Mutating a minibinder against a Desulfovibrio anti-sigma factor antagonist

Target sequence: MMSTRQIWKAEQQGSAIALSGEIDYTVTTQVRSYLLEQAGQGTGAMSLHLGELEYLDSSGLAVLIELRRVLMQAGRSLTVTAVSAQVRKIFNLTQVGQLFGV

Starting binder: GKLRIIVLKDLDIPLGPVDVDIANFSEDELKIVRKGYKKAKKAIEEGKYKQVLLVAIDDDGNAAIFVLRKKQ

Here is the predicted structure of the unmutated complex.
């Protein structure tokens, strides 16, 4: 039975949003909704800090790609300012780091 | 722009299900993406790979990601 804590967290760090914990397909709907809402509340470039994000699967990667596309359609950019070792491995293997300035 | 297709087979990375969004690719780009998708799907059906991650990226900033795996 569920004895779980929330496995991911987001917090504002100045003008950036820090994501931490674990993002997988079980929470990607929540993560997507949160990030799109934050994008809608802001203007200009959006920055994500992923240095404490210890787990990201392909569904979470797809959320980041969708967020970037939505921002670009509005003339804005998405930058990732830090990545954990696991996220860097995914970015390197998929060669998508250039999309995020990493 | 220039379209890149990156195909990663039996990756040592976590692959969860994803929603596919190809709405912003041109028709010419979509032809290339569909060809890559069909090739990856055939390889999985023939048992060459258990799963494939396909990433499509063009110079205009459009990108899509596909996770293909054998049906149950």
């Amino acid at each position: 039975m569920m004895s779980t804590r929330q496995i991911w967290k987001a917090e504002q760090q100045g003008s950036a949003i820090a994501l931490s914990g674990e993002i997988d397909y079980t929470v990607t709907t929540q993560v997507r909704s949160y990030l799109l809402e934050q994008a809608g509340q802001g203007t200009g470039a959006m920055s994500l800090h992923l240095g404490e994000l210890e787990y990201l699967d392909s569904s979470g990667l797809a959320v980041l790609i969708e967020l970037r596309r939505v921002l670009m359609q509005a003339g804005r950019s998405l930058t990732v300012t830090a990545v954990s070792a696991q996220v860097r491995k995914i970015f390197n293997l998929t060669q998508v780091g250039q999309l995020f300035g990493v | 722009g220039k379209l890149r297709i990156i195909v990663l087979k039996d990756l040592d990375i976590p692959l969860g299900p994803v929603d596919v969004d190809i709405a912003n690719f041109s028709e010419d780009e979509l032809k290339i993406v569909r060809k890559g998708y069909k090739k990856a799907k055939k390889a999985i059906e023939e048992g060459k790979y258990k799963q494939v991650l396909l990433v499509a990226i063009d110079d205009d900033g459009n990108a899509a990601i596909f996770v293909l795996r054998k049906k149950q």

All structures and effects on binding described here come from computer prediction, not from laboratory measurement.

1. Q: What do L53E and I65L do to the starting binder?

A: Together they are predicted to diminish binding, and the variant cannot be placed reliably. Binder I65 originally packs against target L61, A62 and I65, while binder L53 grazes target S58 and T94. Either a new charge or altered branching could disturb this largely nonpolar fit.

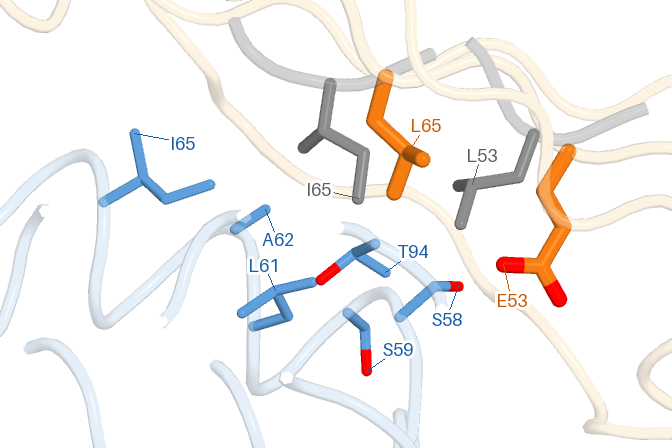
Binder mutations I65L and L53E near target S58, L61, A62, I65 and T94, with old side chains gray, new ones orange and target residues blue. Throughout, dashed lines are the polar contacts of just the one model drawn; the text follows the consensus of the predictions, so the two can differ.

2. Q: How does the binder fare with I57V and V67H, both in strands?

A: Predicted binding is about unchanged, so the start remains the current lead. The shorter V57 loosens its hold on target V96, and H67 loses a faint contact with target S58. Binder I6 and L53 gain packing, which may compensate, while D21 loses its salt bridge to target R69.

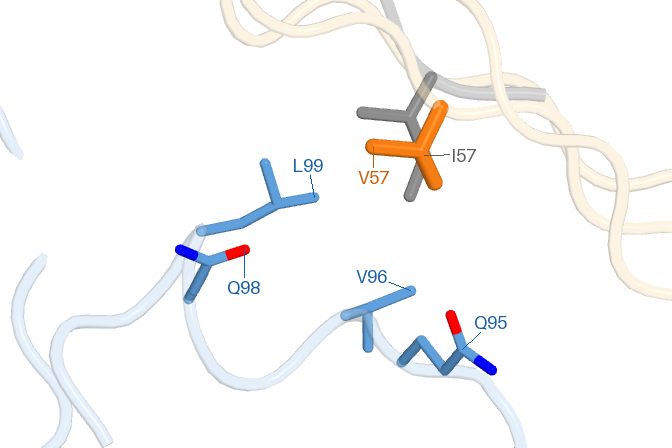
Binder I57V beside target Q95, V96, Q98 and L99.

3. Q: What follows from the loop mutations P14Y and G16E?

A: The modelled interface deteriorates, leaving no dependable pose. In the current lead, P14 rests on target Y55 and D57, and the backbones of both P14 and G16 hydrogen-bond to target S58. Proline's rigidity and glycine's freedom may shape the loop for these bonds.

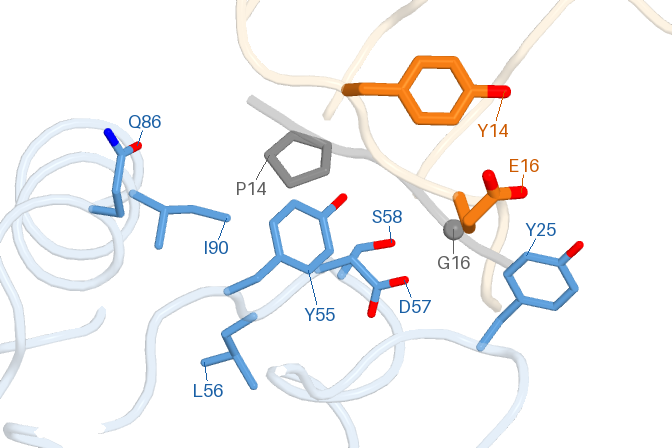
Binder P14Y and G16E near target Y25, Y55, D57, S58 and I90.

4. Q: What happens with R4E and D21S?

A: The pair is a predicted loss, with the binder's position uncertain. R4 normally hydrogen-bonds to target Q98, and D21 pairs with target R69. Variant 2 tolerates losing that salt bridge, which casts some suspicion on the charge reversal, but neither mutation is isolated.

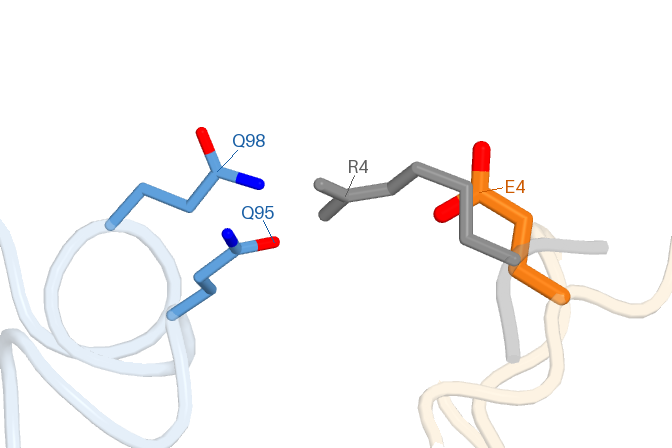
Binder R4E beside target Q95 and Q98.

5. Q: And R4G together with I13V?

A: This combination is predicted to be harmful and yields no trustworthy pose. Glycine removes the side chain that reaches target Q98, and valine trims the one lying against target I90. Either could be responsible.

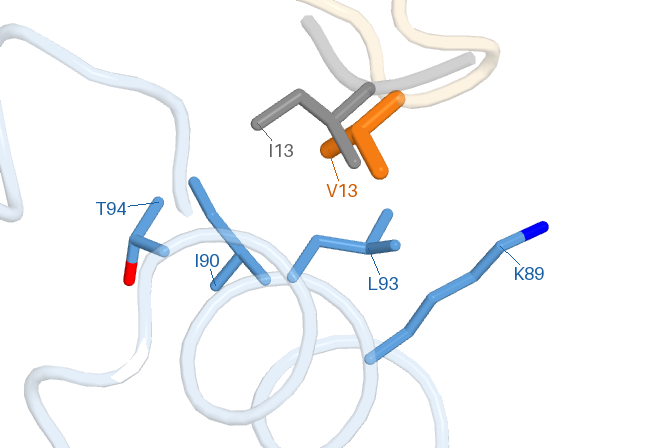
Binder I13V near target K89, I90, L93 and T94.

6. Q: Does I44V, in the binder's helix, matter?

A: It is predicted to be harmless, without earning a place in the current lead. Neither residue steadily touches the target, so one methyl group is probably dispensable here. Elsewhere, binder I57 picks up target L99.

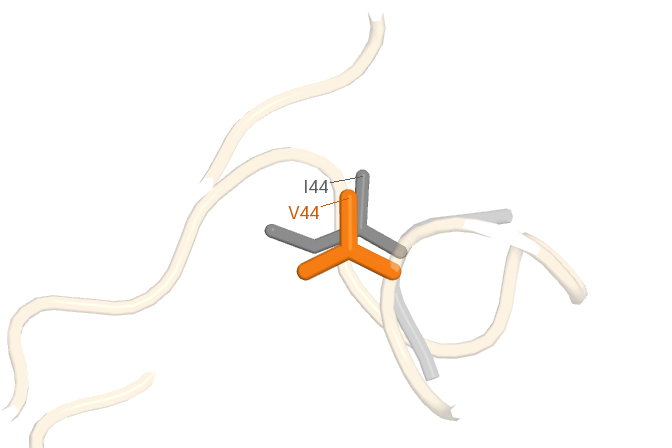
Binder I44V, with no target residue close enough to draw.

7. Q: What does V55Y do in the second strand?

A: It is predicted to diminish binding, and no reliable complex emerges. The compact valine sits against target T94, where a tyrosine ring probably lacks room.

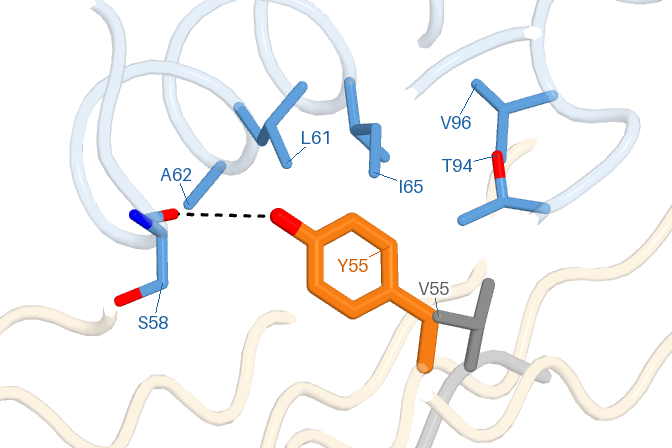
Binder V55Y among target L61, A62, I65, T94 and V96.

8. Q: What about I57S, further along that strand?

A: Predicted binding holds steady, and the mutation is not kept. Serine gives up the packing on target V96, and binder V18 loses target S59. Taken with variant 2, this suggests that position 57 contributes little.

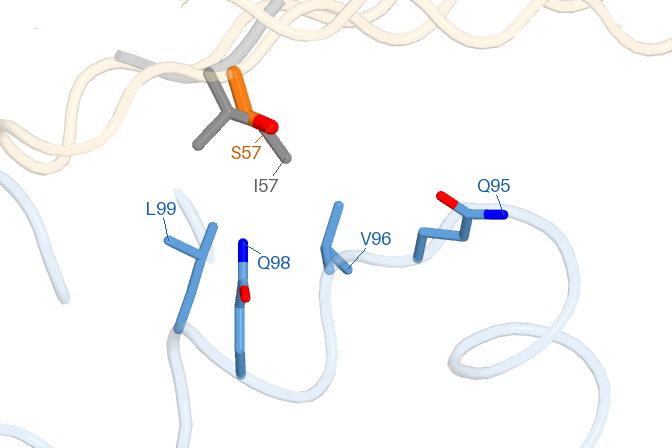
Binder I57S beside target Q95, V96, Q98 and L99.

9. Q: How does I65Q affect the complex?

A: The modelled interface deteriorates, and the pose becomes uncertain. A polar amide replaces the isoleucine covering target L61, A62 and I65, and probably finds few hydrogen-bond partners there. This patch appears to want a hydrophobic side chain, although variant 1 leaves open whether leucine would do.

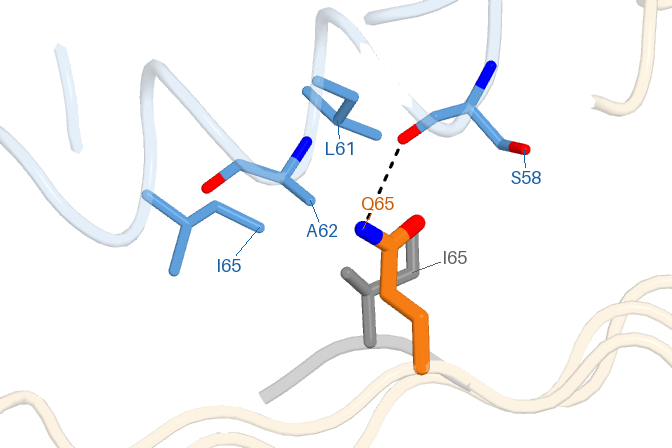
Binder I65Q facing target S58, L61, A62 and I65.

10. Q: What comes of the loop mutations L15I and N24K?

A: A predicted loss results, with no convincing placement. Binder L15 only brushes target S58, and N24 lies loosely by target R69 and Q73. Lysine might repel that arginine, or isoleucine's branching might strain the loop.

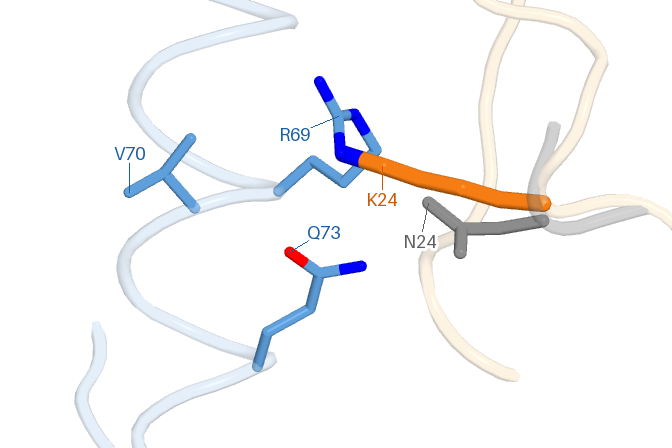
Binder N24K, laid onto the earlier design's pose, near target R69, V70 and Q73.

11. Q: What is the effect of I13Y?

A: It is predicted to be neutral and is not adopted. Tyrosine keeps the packing on target I90, adds K89 and hydrogen-bonds to the backbone of target Q86. Binder P17 gains a backbone bond to target S59, but P14 loses target D57. The ring fits, yet extra contacts bring no clear benefit.

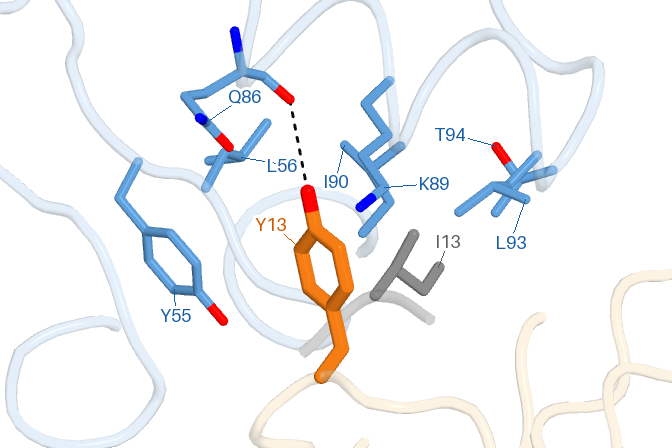
Binder I13Y near target Q86, K89, I90 and L93.

12. Q: How does the first strand respond to I6P?

A: The mutation is predicted to be harmful, leaving the binding pose unresolved. Isoleucine packs on target Q95. Proline shortens that reach and lacks a backbone NH, so it may also distort the strand carrying binder R4 and L8.

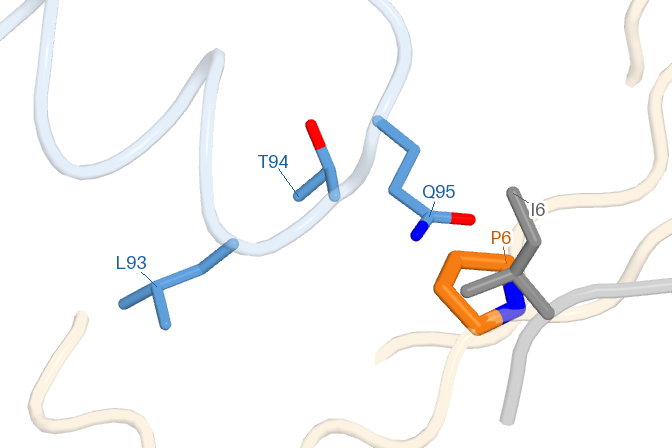
Binder I6P beside target L93, T94 and Q95.

13. Q: What does V67A do in the third strand?

A: It is predicted to boost binding, and this variant becomes the current lead. Valine and alanine both only skim target S58, so the contacts do not explain the gain. Less bulk may let the neighbouring loop settle.

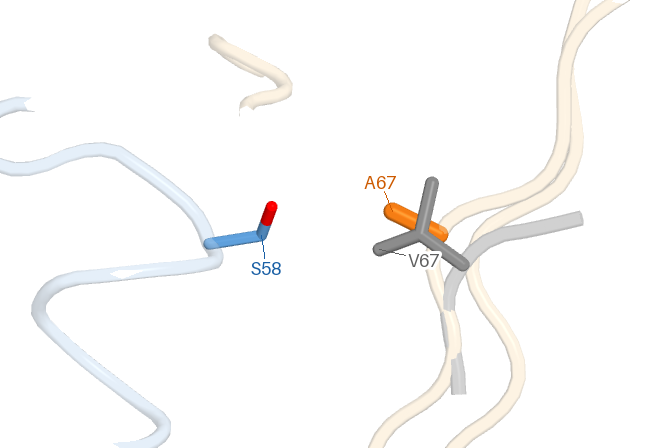
Binder V67A near target S58.

14. Q: What happens when L15M and N24F are added?

A: The modelled interface improves, and both are carried forward. M15, like leucine, hardly touches target D57 and S58, but F24 now packs on target R69, a plausible pairing of aromatic ring and arginine. Binder P17 gains a backbone hydrogen bond to target S59, while D21 loses its salt bridge. Credit cannot be divided between the two mutations.

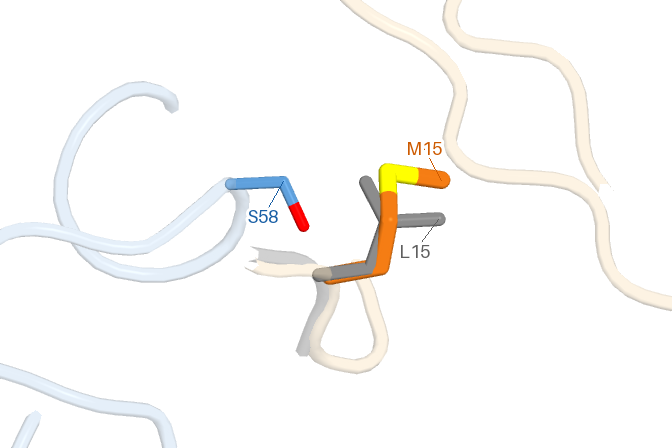
Binder L15M near target S58.

15. Q: How does the current lead take I6L and P14L?

A: They bring a predicted loss and are dropped. L6 still packs on target Q95, but L14 loses proline's packing on target Y55 and D57 and its backbone bond to S58. Binder L8 loses target L93 and P17 loses its bond to target S59, although F24 gains target Q73. As in variant 3, removing the proline is a plausible but unproven cause.

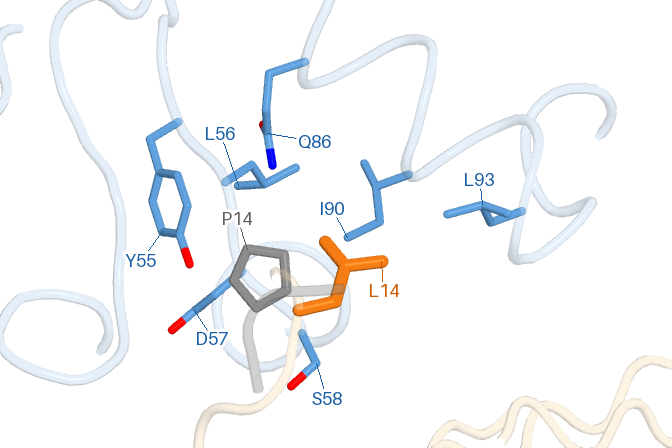
Binder P14L near target Y55, D57, S58 and I90.

16. Q: What do the strand mutations V52I and A67P do?

A: They give a predicted gain and join the current lead. Position 52 stays off the target, and P67 remains in slight contact with target S58. New packing appears elsewhere: binder L11 on target L93, binder I57 on target Q95, and binder I65 on target S58. The effect may be indirect, through the binder's shape.

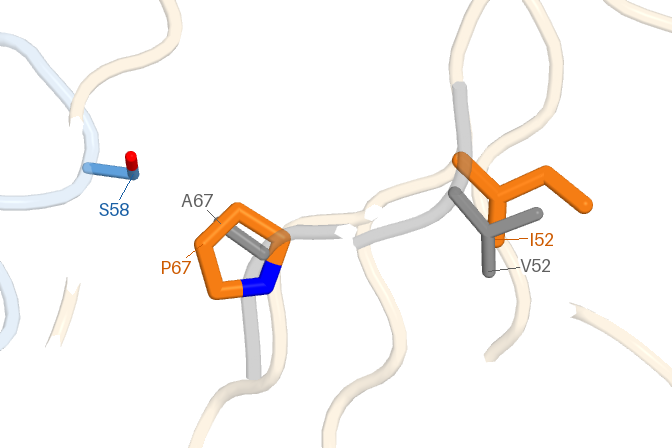
Binder A67P and V52I, with target S58.

17. Q: What results from L11E in the loop?

A: It is predicted to be helpful and is retained. Glutamate keeps only a glancing contact with target L93, where leucine packs, so the contacts do not account for the improvement. A charged residue may simply suit a partly exposed position.

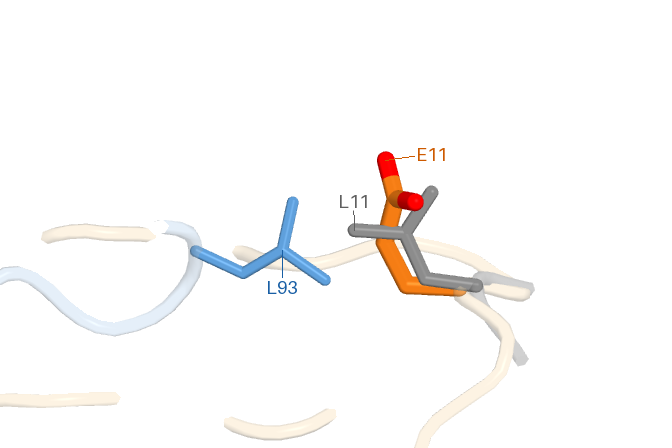
Binder L11E beside target L93.

18. Q: What does G61Q change?

A: Predicted binding stays level, so the current lead stands. The backbone hydrogen bond to target R68 survives, and glutamine adds packing on target L99, while binder I57 loses target V96. The exchange appears to balance out.

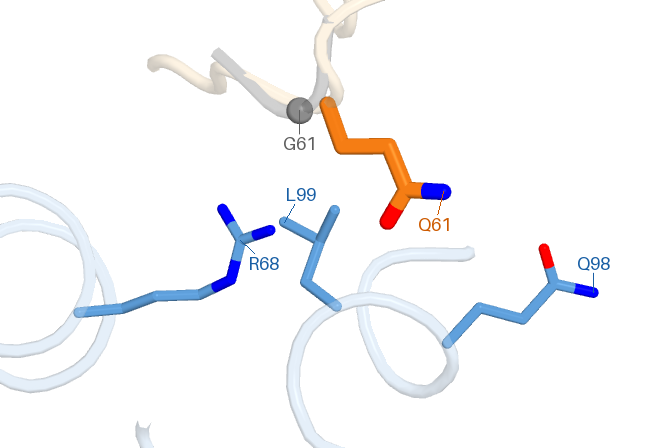
Binder G61Q near target R68, Q98 and L99.

The best design is variant 17, which carries L11E, L15M, N24F, V52I and V67P. It has a confidently modelled interface and is predicted to bind far better than the start.

Final binder: GKLRIIVLKDEDIPMGPVDVDIAFFSEDELKIVRKGYKKAKKAIEEGKYKQILLVAIDDDGNAAIFPLRKKQ

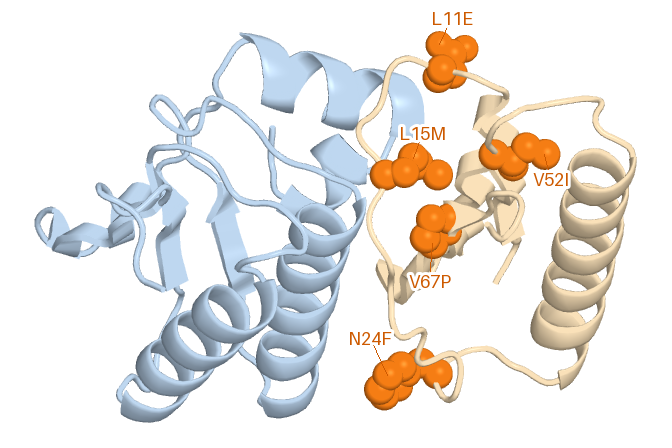
The final complex, with the target pale blue, the binder pale orange and side chains that differ from the start as orange spheres.

What the predictions favor against this target is a snug nonpolar core beside a well-shaped loop. Binder position 65 wants a hydrophobic residue such as isoleucine against target L61, A62 and I65, and position 55 a compact one such as valine against target T94. Binder I6 and L8 cover target L93 to Q95. In the loop, P14, G16 and P17 supply backbone hydrogen bonds to target S58 and S59, while P14 and P17 also pack on target Y55 and Y25, respectively.

Around this core, the best model has binder R4 hydrogen-bonding to target Q95, D12 paired with target K89, and F24 lying on target R69. Glutamate is favored at binder position 11 and alanine or proline at 67, while positions 13, 57 and 61 tolerate the changes tried singly.

The predictions argue against glutamine at binder position 65, tyrosine at 55 and proline at 6. Replacing R4, P14 or G16, or adding E53 or K24, also looks risky, though each was tried only alongside another mutation.